# Designing a minibinder for a FixJ family response regulator

The target is a FixJ family two-component response regulator from Pseudomonas.

Target sequence: MSNTAIISIIEDDESVRVALDGLLRANGYHVRTYASALDFLSSTGPGQTTCLISDIKMPGMSGIQMHHELSALGIDIPIIFISGYPGVPPRSRAGATEPVAFFPKPFNCAELIACVESVLKRLA

Starting binder sequence: SSDDEEREREIEELREGADAFLDSFQEYIDELAEAGEEELAAKYKENLKEDKELFERVFERLRR

Here is the predicted structure of the unmutated complex.
């Protein structure tokens, strides 16, 4: 049983990664950041993360591919996707669960935080 | 005093990251307006305004 929720941010853009990390920490969350999906998957992150925030389009492995890999490993972490342009995220075809939400850039940060709060309250 | 130096460095790093993050939103909005996507640009401009206000509230708390 975890008494400490960890929010993991997967984002290759350093400014986005730094801004979201600082914002979530200022709101009282424990945060881990990763510059790529591969870095996250090769770390202890999949076993520690309560909620994921991930960019969809990233070099190497996309956030969608990462979500499929987690599902294939039997790891079911609620995921919130962010993207650089307006659009509908592709539906998963590999049996992965639907993402909690999709936030195209330029997104409203307060709405993103509220979404994280909602996820964590459901899991408590 | 090293705790104060670390705190100040963290605040400055957050300020720099937030500024770059928000500037990237502004740049995209400007591109939309240039492309004639006025309604979409206006929608995102409201998000950016609220985001700027949110980060300023965070910085005010940290500086006090």
């Amino acid at each position: 049983m975890s008494n400490t929720a960890i929010i993991s941010i997967i984002e290759d853009d350093e400014s986005v990664r730094v801004a979201l990390d600082g914002l979530l920490r200022a709101n009282g969350y424990h945060v881990r950041t990763y510059a790529s999906a591969l870095d996250f998957l090769s770390s202890t992150g999949p076993g520690q993360t309560t909620c994921l925030i991930s960019d969809i389009k990233m070099p190497g492995m996309s956030g969608i591919q990462m979500h499929h890999e987690l599902s294939a490993l039997g790891i079911d972490i609620p995921i919130i996707f962010i993207s650089g342009y307006p659009g509908v995220p592709p539906r998963s075809r590999a049996g992965a669960t639907e993402p909690v939400a999709f936030f195209p850039k330029p997104f409203n940060c307060a709405e993103l935080i509220a979404c994280v709060e909602s996820v964590l309250k459901r899991l408590a | 005093s090293s705790d104060d130096e670390e705190r100040e460095r963290e605040i400055e790093e957050l300020r720099e990251g937030a500024d770059a993050f928000l500037d990237s939103f502004q740049e995209y909005i400007d591109e939309l307006a240039e492309a004639g996507e006025e309604e979409l640009a206006a929608k995102y401009k409201e998000n950016l305004k609220e985001d700027k206000e949110l980060f300023e509230r965070v910085f005010e708390r940290l500086r006090r």

All structures and binding outcomes here are computational predictions, and none has been measured.

## Contacts along the target's loops

The first mutant changes binder Tyr28 to Phe, and it is predicted to impair binding severely. In the starting design, which remains the incumbent, this tyrosine on the first helix rests against the target's Tyr85 and Pro106. The mutant cannot be placed on the target with confidence. Since only a hydroxyl is removed, that group seems to matter, although the original packing contacts do not show why.

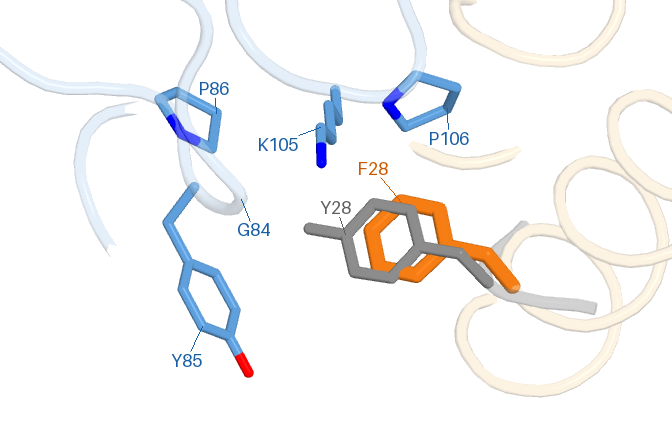
Tyr28 to Phe near target Tyr85, Pro86, Lys105 and Pro106, with the old side chain in gray, the new one in orange and target residues in blue. Here and below, any dashes link polar atoms that lie close in one sampled model; the description keeps to bonds found in a majority of the models.

Combining Glu31 to Gln with Asp51 to Glu is expected to hurt badly. Binder Glu31 only grazes target Tyr85, whereas Asp51, on the second helix, lies against the target's Asn108 and Cys109 and hydrogen bonds to the Cys109 backbone. No reliable binding arrangement emerges. Glutamate's extra methylene could misalign that hydrogen bond, but the two mutations cannot be judged separately.

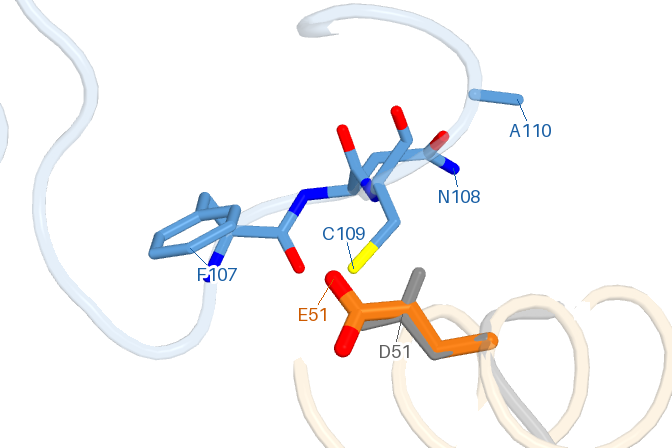
Asp51 to Glu, overlaid on the earlier design's pose, beside target Phe107, Asn108, Cys109 and Ala110.

## The helical face and its neighboring loop

With Val58 to Tyr, predicted affinity is lower. The valine, late in the binder's second helix, touches target Ala26. Tyrosine keeps this contact, reaches target Gly22 and hydrogen bonds to its backbone. Elsewhere, binder Phe21 gains target Ser15, but Leu14 loses target Gly22 and Tyr28 loses target Tyr85. The large ring may shift the binder, making its new hydrogen bond a poor trade.

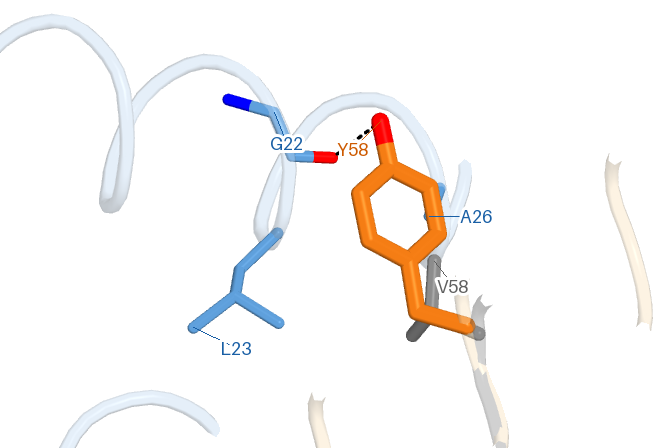
Val58 to Tyr beside target Gly22, Leu23 and Ala26.

The modelled interface deteriorates sharply under Phe25 to Lys together with Glu50 to Gln. Binder Phe25 covers the target loop of Lys105, Pro106 and Phe107, and Glu50 hydrogen bonds to target Asn108. The mutant's placement is uncertain. A charged lysine is a plausible poor match for proline and phenylalanine rings, though neutralizing Glu50 may also contribute.

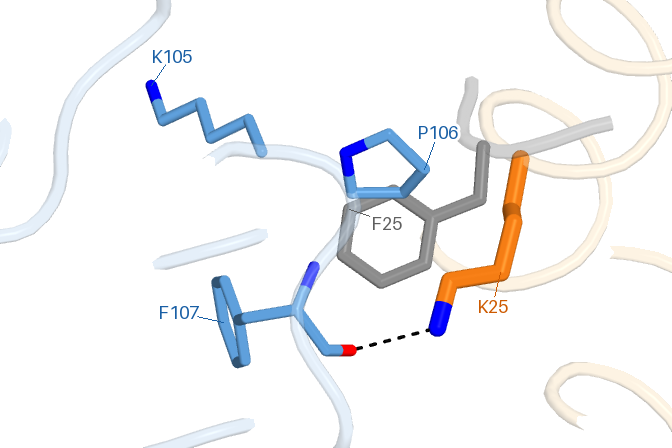
Phe25 to Lys beside target Lys105, Pro106 and Phe107.

Next come Ala20 to Gly and Phe55 to Leu, a pair predicted to impair binding greatly. Binder Ala20 only brushes target Ser15, while Phe55 sits against the target's Ala19 and Leu23. The mutant finds no dependable position on the target. Glycine tends to destabilize helices, and leucine offers less nonpolar surface than phenylalanine, so either could be responsible.

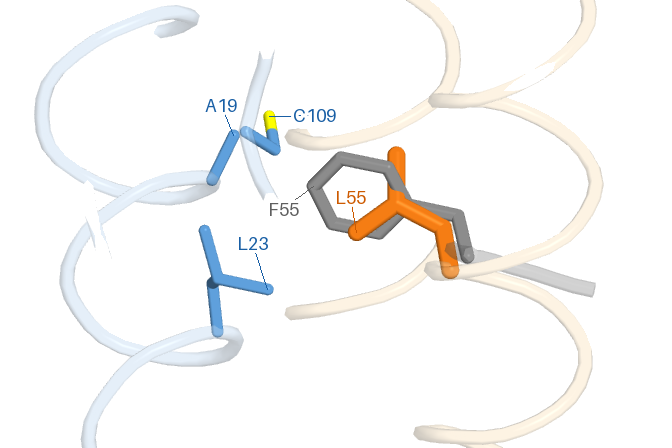
Phe55 to Leu near target Ala19, Leu23 and Cys109.

Leu54 to Trp, made alone, is expected to hurt considerably. The binder's leucine bridges Leu23 and Cys109 on two target helices. With tryptophan there, the complex cannot be modelled convincingly. Both side chains are hydrophobic, so the likelier problem is the size or shape of the indole ring.

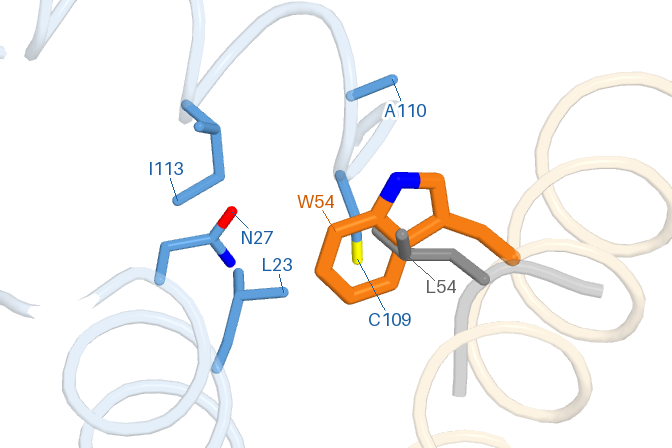
Leu54 to Trp among target Leu23, Asn27, Cys109, Ala110 and Ile113.

## Around target Pro106 and Asn108

Predicted affinity is much lower when Tyr44 to Ile accompanies Asn47 to Tyr. Both sit on the binder's second helix. Ile44 still meets target Pro106, and Tyr47 still lies against the target's Phe107 and Asn108. However, the hydrogen bond from Asn47 to the Pro106 backbone disappears, and binder Phe25 loses target Lys105. Nonpolar contact may be a poor substitute for a small amide here, although the lost ring at position 44 could matter too.

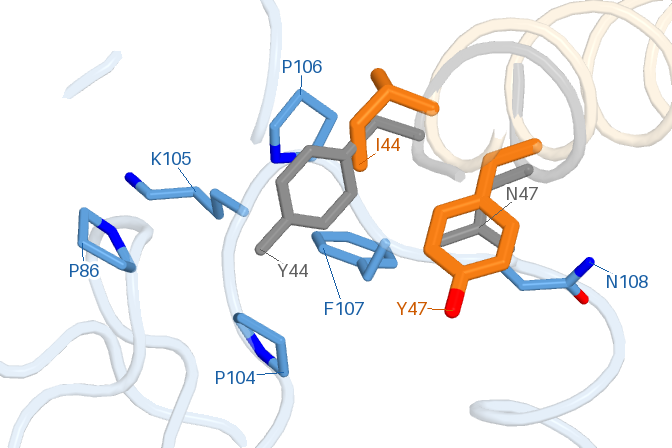
Asn47 to Tyr and Tyr44 to Ile along the target loop from Pro104 to Asn108.

A mutant carrying Ala18 to Tyr and Glu50 to Gln is predicted to impair binding heavily. Binder Ala18 is at the fringe of contact with target Ala19, and Glu50 supplies a hydrogen bond to target Asn108. No trustworthy complex results. Tyrosine may crowd the facing helix, or glutamine may be a poorer partner than a carboxylate. Gln50 has now appeared in two unfavorable mutants, but never alone.

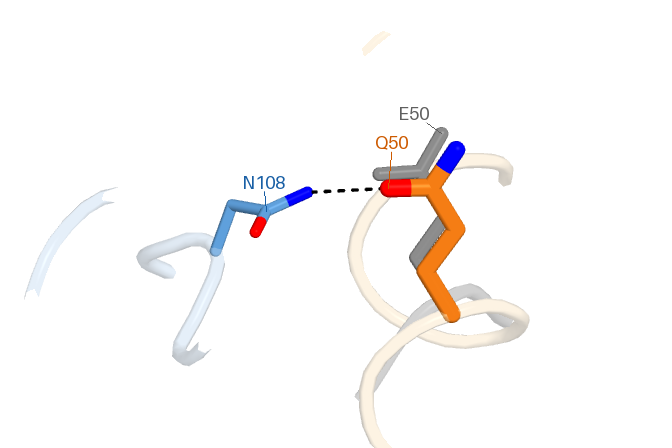
Glu50 to Gln beside target Asn108.

## Between the target's helices

With Phe21 to Met, the modelled interface improves. On the binder's first helix, Phe21 spans the target's Val16, Ala19, Phe107 and Cys109. Methionine keeps Val16 and Ala19, adds Ser15 and gives up the other two, while binder Leu14 gains target Ala19. A flexible, unbranched side chain may let the helices settle together more comfortably than a rigid ring does, even with a shorter reach across the site. This mutant becomes the incumbent, and Met21 is carried forward.

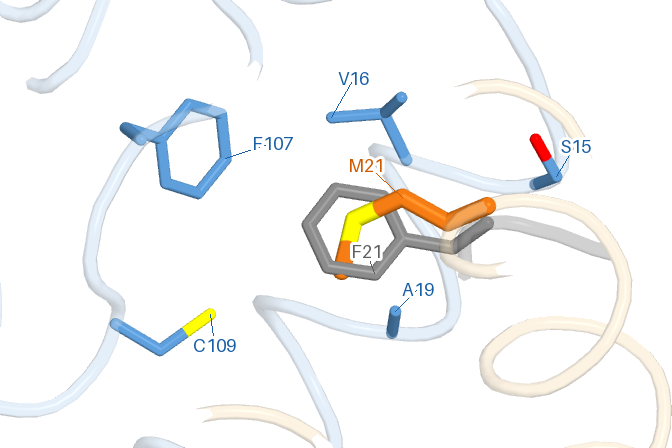
Phe21 to Met among target Ser15, Val16, Ala19, Phe107 and Cys109.

On this background, Tyr44 to Ile plus Asp51 to Glu is expected to hurt a great deal. In the incumbent, Tyr44 leans on target Pro106, and Asp51 hydrogen bonds to the backbone of target Cys109. The mutant has no well-defined placement. Each mutation has already appeared in an unfavorable pair, which casts suspicion on both without isolating either.

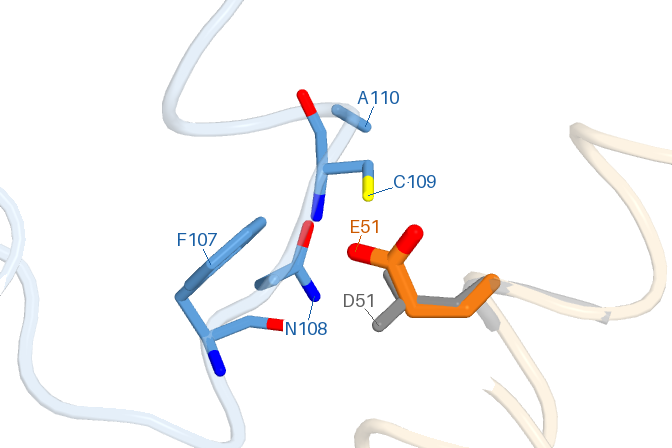
Asp51 to Glu, superimposed on the earlier design's pose, near target Phe107, Asn108, Cys109 and Ala110.

Ala18 to Asn with Tyr44 to Ala gives far lower predicted affinity. Binder Ala18 scarcely reaches target Ala19, while Tyr44 contacts target Pro106, and the mutant cannot be positioned reliably. Aromatic rings pack well against proline, and alanine would leave much of that surface uncovered. Asparagine also favors helices less than alanine, so the cause remains ambiguous.

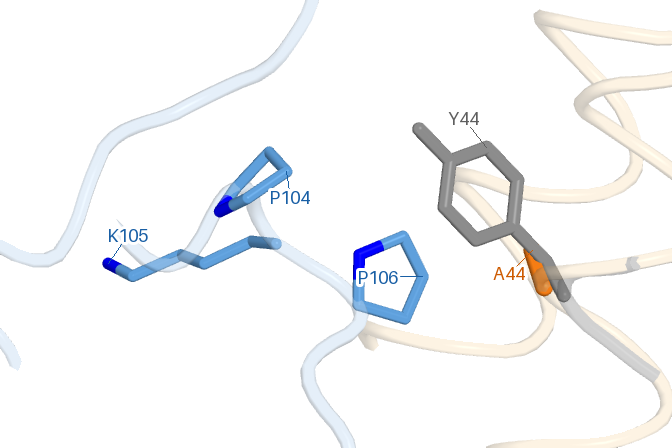
Tyr44 to Ala beside target Pro104, Lys105 and Pro106.

The single mutation Leu54 to Lys is predicted to impair binding. Lysine retains the incumbent leucine's contacts with the target's Leu23, Cys109 and Ala110, and binder Phe55 gains target Cys109. The contacts alone therefore do not explain the decline. Lysine's methylene chain can stand in for some of the packing, but holding a charge beside this nonpolar patch is probably costly.

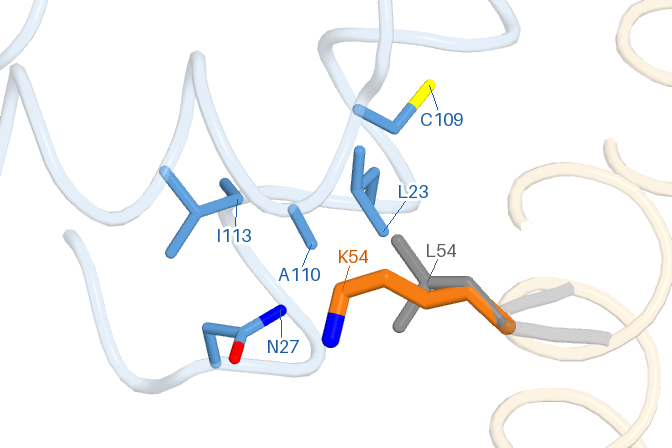
Leu54 to Lys among target Leu23, Asn27, Cys109, Ala110 and Ile113.

When Met21 to Ile is paired with Leu54 to Val, the modelled interface deteriorates markedly. Ile21 keeps the target's Val16 and Ala19 but loses Ser15, and Val54 only skims the target's Leu23, Cys109, Ala110 and Ile113. Binder Phe55 gains target Cys109, but Asn47 loses both its hydrogen bond to the target's Pro106 backbone and its contact with Phe107. Both replacements branch close to the backbone and have less reach, so either may loosen the fit.

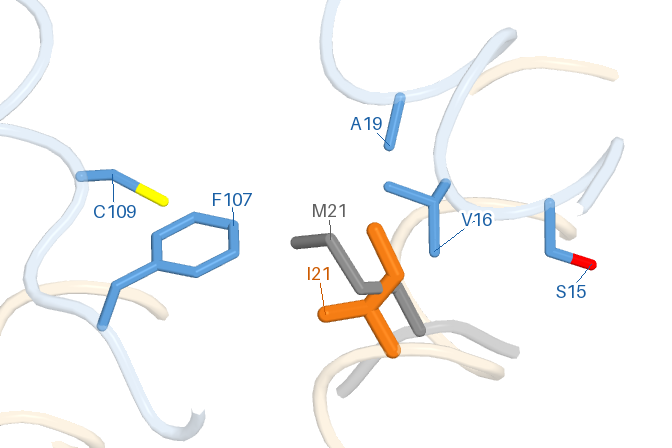
Met21 to Ile among target Ser15, Val16, Ala19, Phe107 and Cys109.

## The target's backbone and the Leu23 patch

Leu14 to Phe combined with Asp51 to Asn is expected to help. On the binder's first helix, Phe14 keeps leucine's contacts with the target's Ala19 and Gly22 and extends to Leu23. Asn51 no longer packs against target Asn108, but it hydrogen bonds to the backbones of both target Phe107 and Cys109, where aspartate bonded only to Cys109. An amide can donate as well as accept hydrogen bonds, which may suit this stretch of backbone.

The neighbors adjust as well. Binder Asn47 gives up its bond to the target's Pro106 backbone and its Phe107 contact for a hydrogen bond to Asn108, and binder Phe55 exchanges target Ala19 for Cys109. Neither mutation can be credited alone. Both join Met21 in the new incumbent.

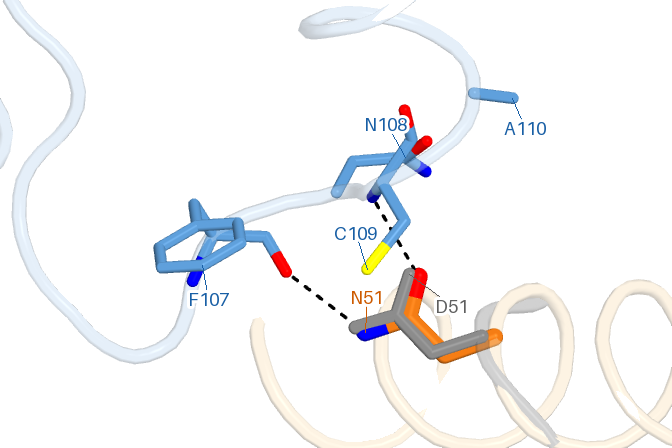
Asp51 to Asn beside target Phe107, Asn108, Cys109 and Ala110.

Glu13 to Arg with Phe55 to Leu leaves predicted affinity about the same. Binder Glu13 hardly reaches target Val18, whereas arginine packs against it and forms a salt bridge with target Glu14. Leu55 keeps target Leu23 but loses Cys109, and binder Met21 picks up target Phe107. Gains and losses may cancel, or both mutations may matter little. Leucine is apparently tolerated at position 55 here, hinting that Gly20 contributed to the earlier setback, though the backgrounds differ. The incumbent stays.

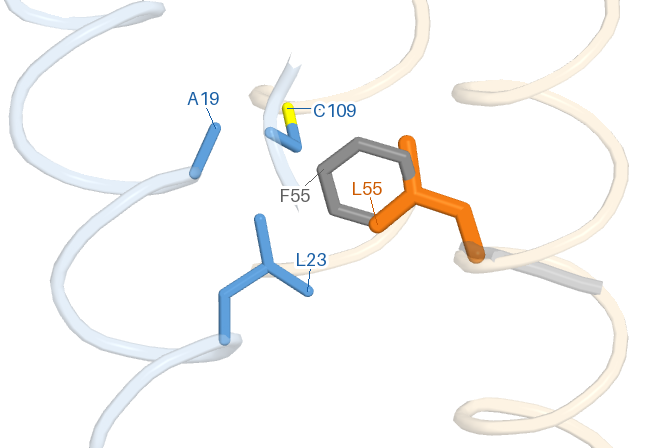
Phe55 to Leu near target Ala19, Leu23 and Cys109.

Val58 to Thr is expected to make little difference. The incumbent's valine has only marginal contact with the target's Leu23 and Ala26, and threonine settles against Leu23. The two side chains are nearly the same shape, so this edge position seems to tolerate a hydroxyl more readily than the bulk of tyrosine. Val58 is retained.

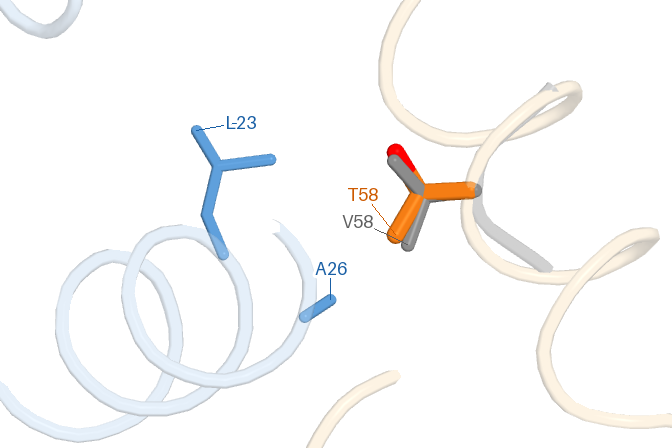
Val58 to Thr beside target Leu23 and Ala26.

## The resulting design

The best design overall carries Leu14 to Phe, Phe21 to Met and Asp51 to Asn. Its interface is modelled with confidence, and its predicted binding is far better than that of the starting design.

Final binder sequence: SSDDEEREREIEEFREGADAMLDSFQEYIDELAEAGEEELAAKYKENLKENKELFERVFERLRR

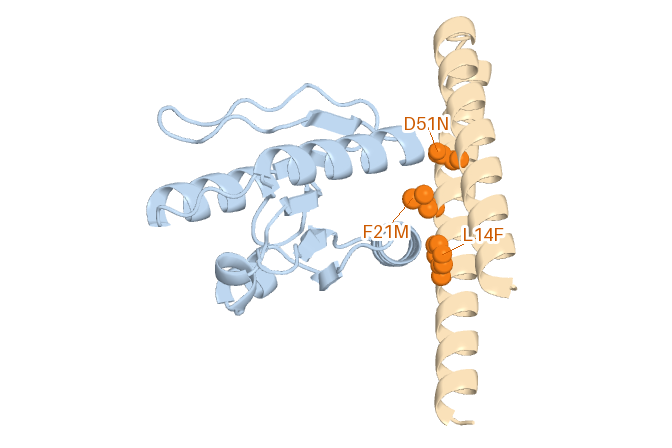
The whole final complex, with the target in pale blue, the binder in pale orange and the side chains that differ from the start as orange spheres.

## What the target wants from a binder

On the target's helices, the predictions favor nonpolar side chains of well-matched size. Binder Met21 is preferred to phenylalanine against the target's Val16 and Ala19, and Phe14 covers the target's Ala19, Gly22 and Leu23. Binder Leu54 fits the target's Leu23, Cys109 and Ala110, with Phe55 alongside. Position 58 accommodates a small residue, valine or threonine, and nearby Arg61 hydrogen bonds to the backbone of target Ala26.

Along the target's loops, the predictions favor aromatic rings next to a group of polar side chains. Binder Phe25, Tyr28 and Tyr44 surround target Pro106, with the first two also reaching Tyr85. Binder Asn47 and Glu50 hydrogen bond to target Asn108, while the short amide of Asn51 engages the target's backbone at Phe107 and Cys109.

Single mutants argue most directly against removing the hydroxyl of binder Tyr28, placing tryptophan or lysine at position 54, and putting tyrosine at 58. Paired mutants suggest, less certainly, avoiding a charge at 25, smaller residues at 44, a bulky ring at 47, glutamine at 50, a longer acid at 51, short branched replacements at 21 and 54, and the loss of alanine at 18 or 20.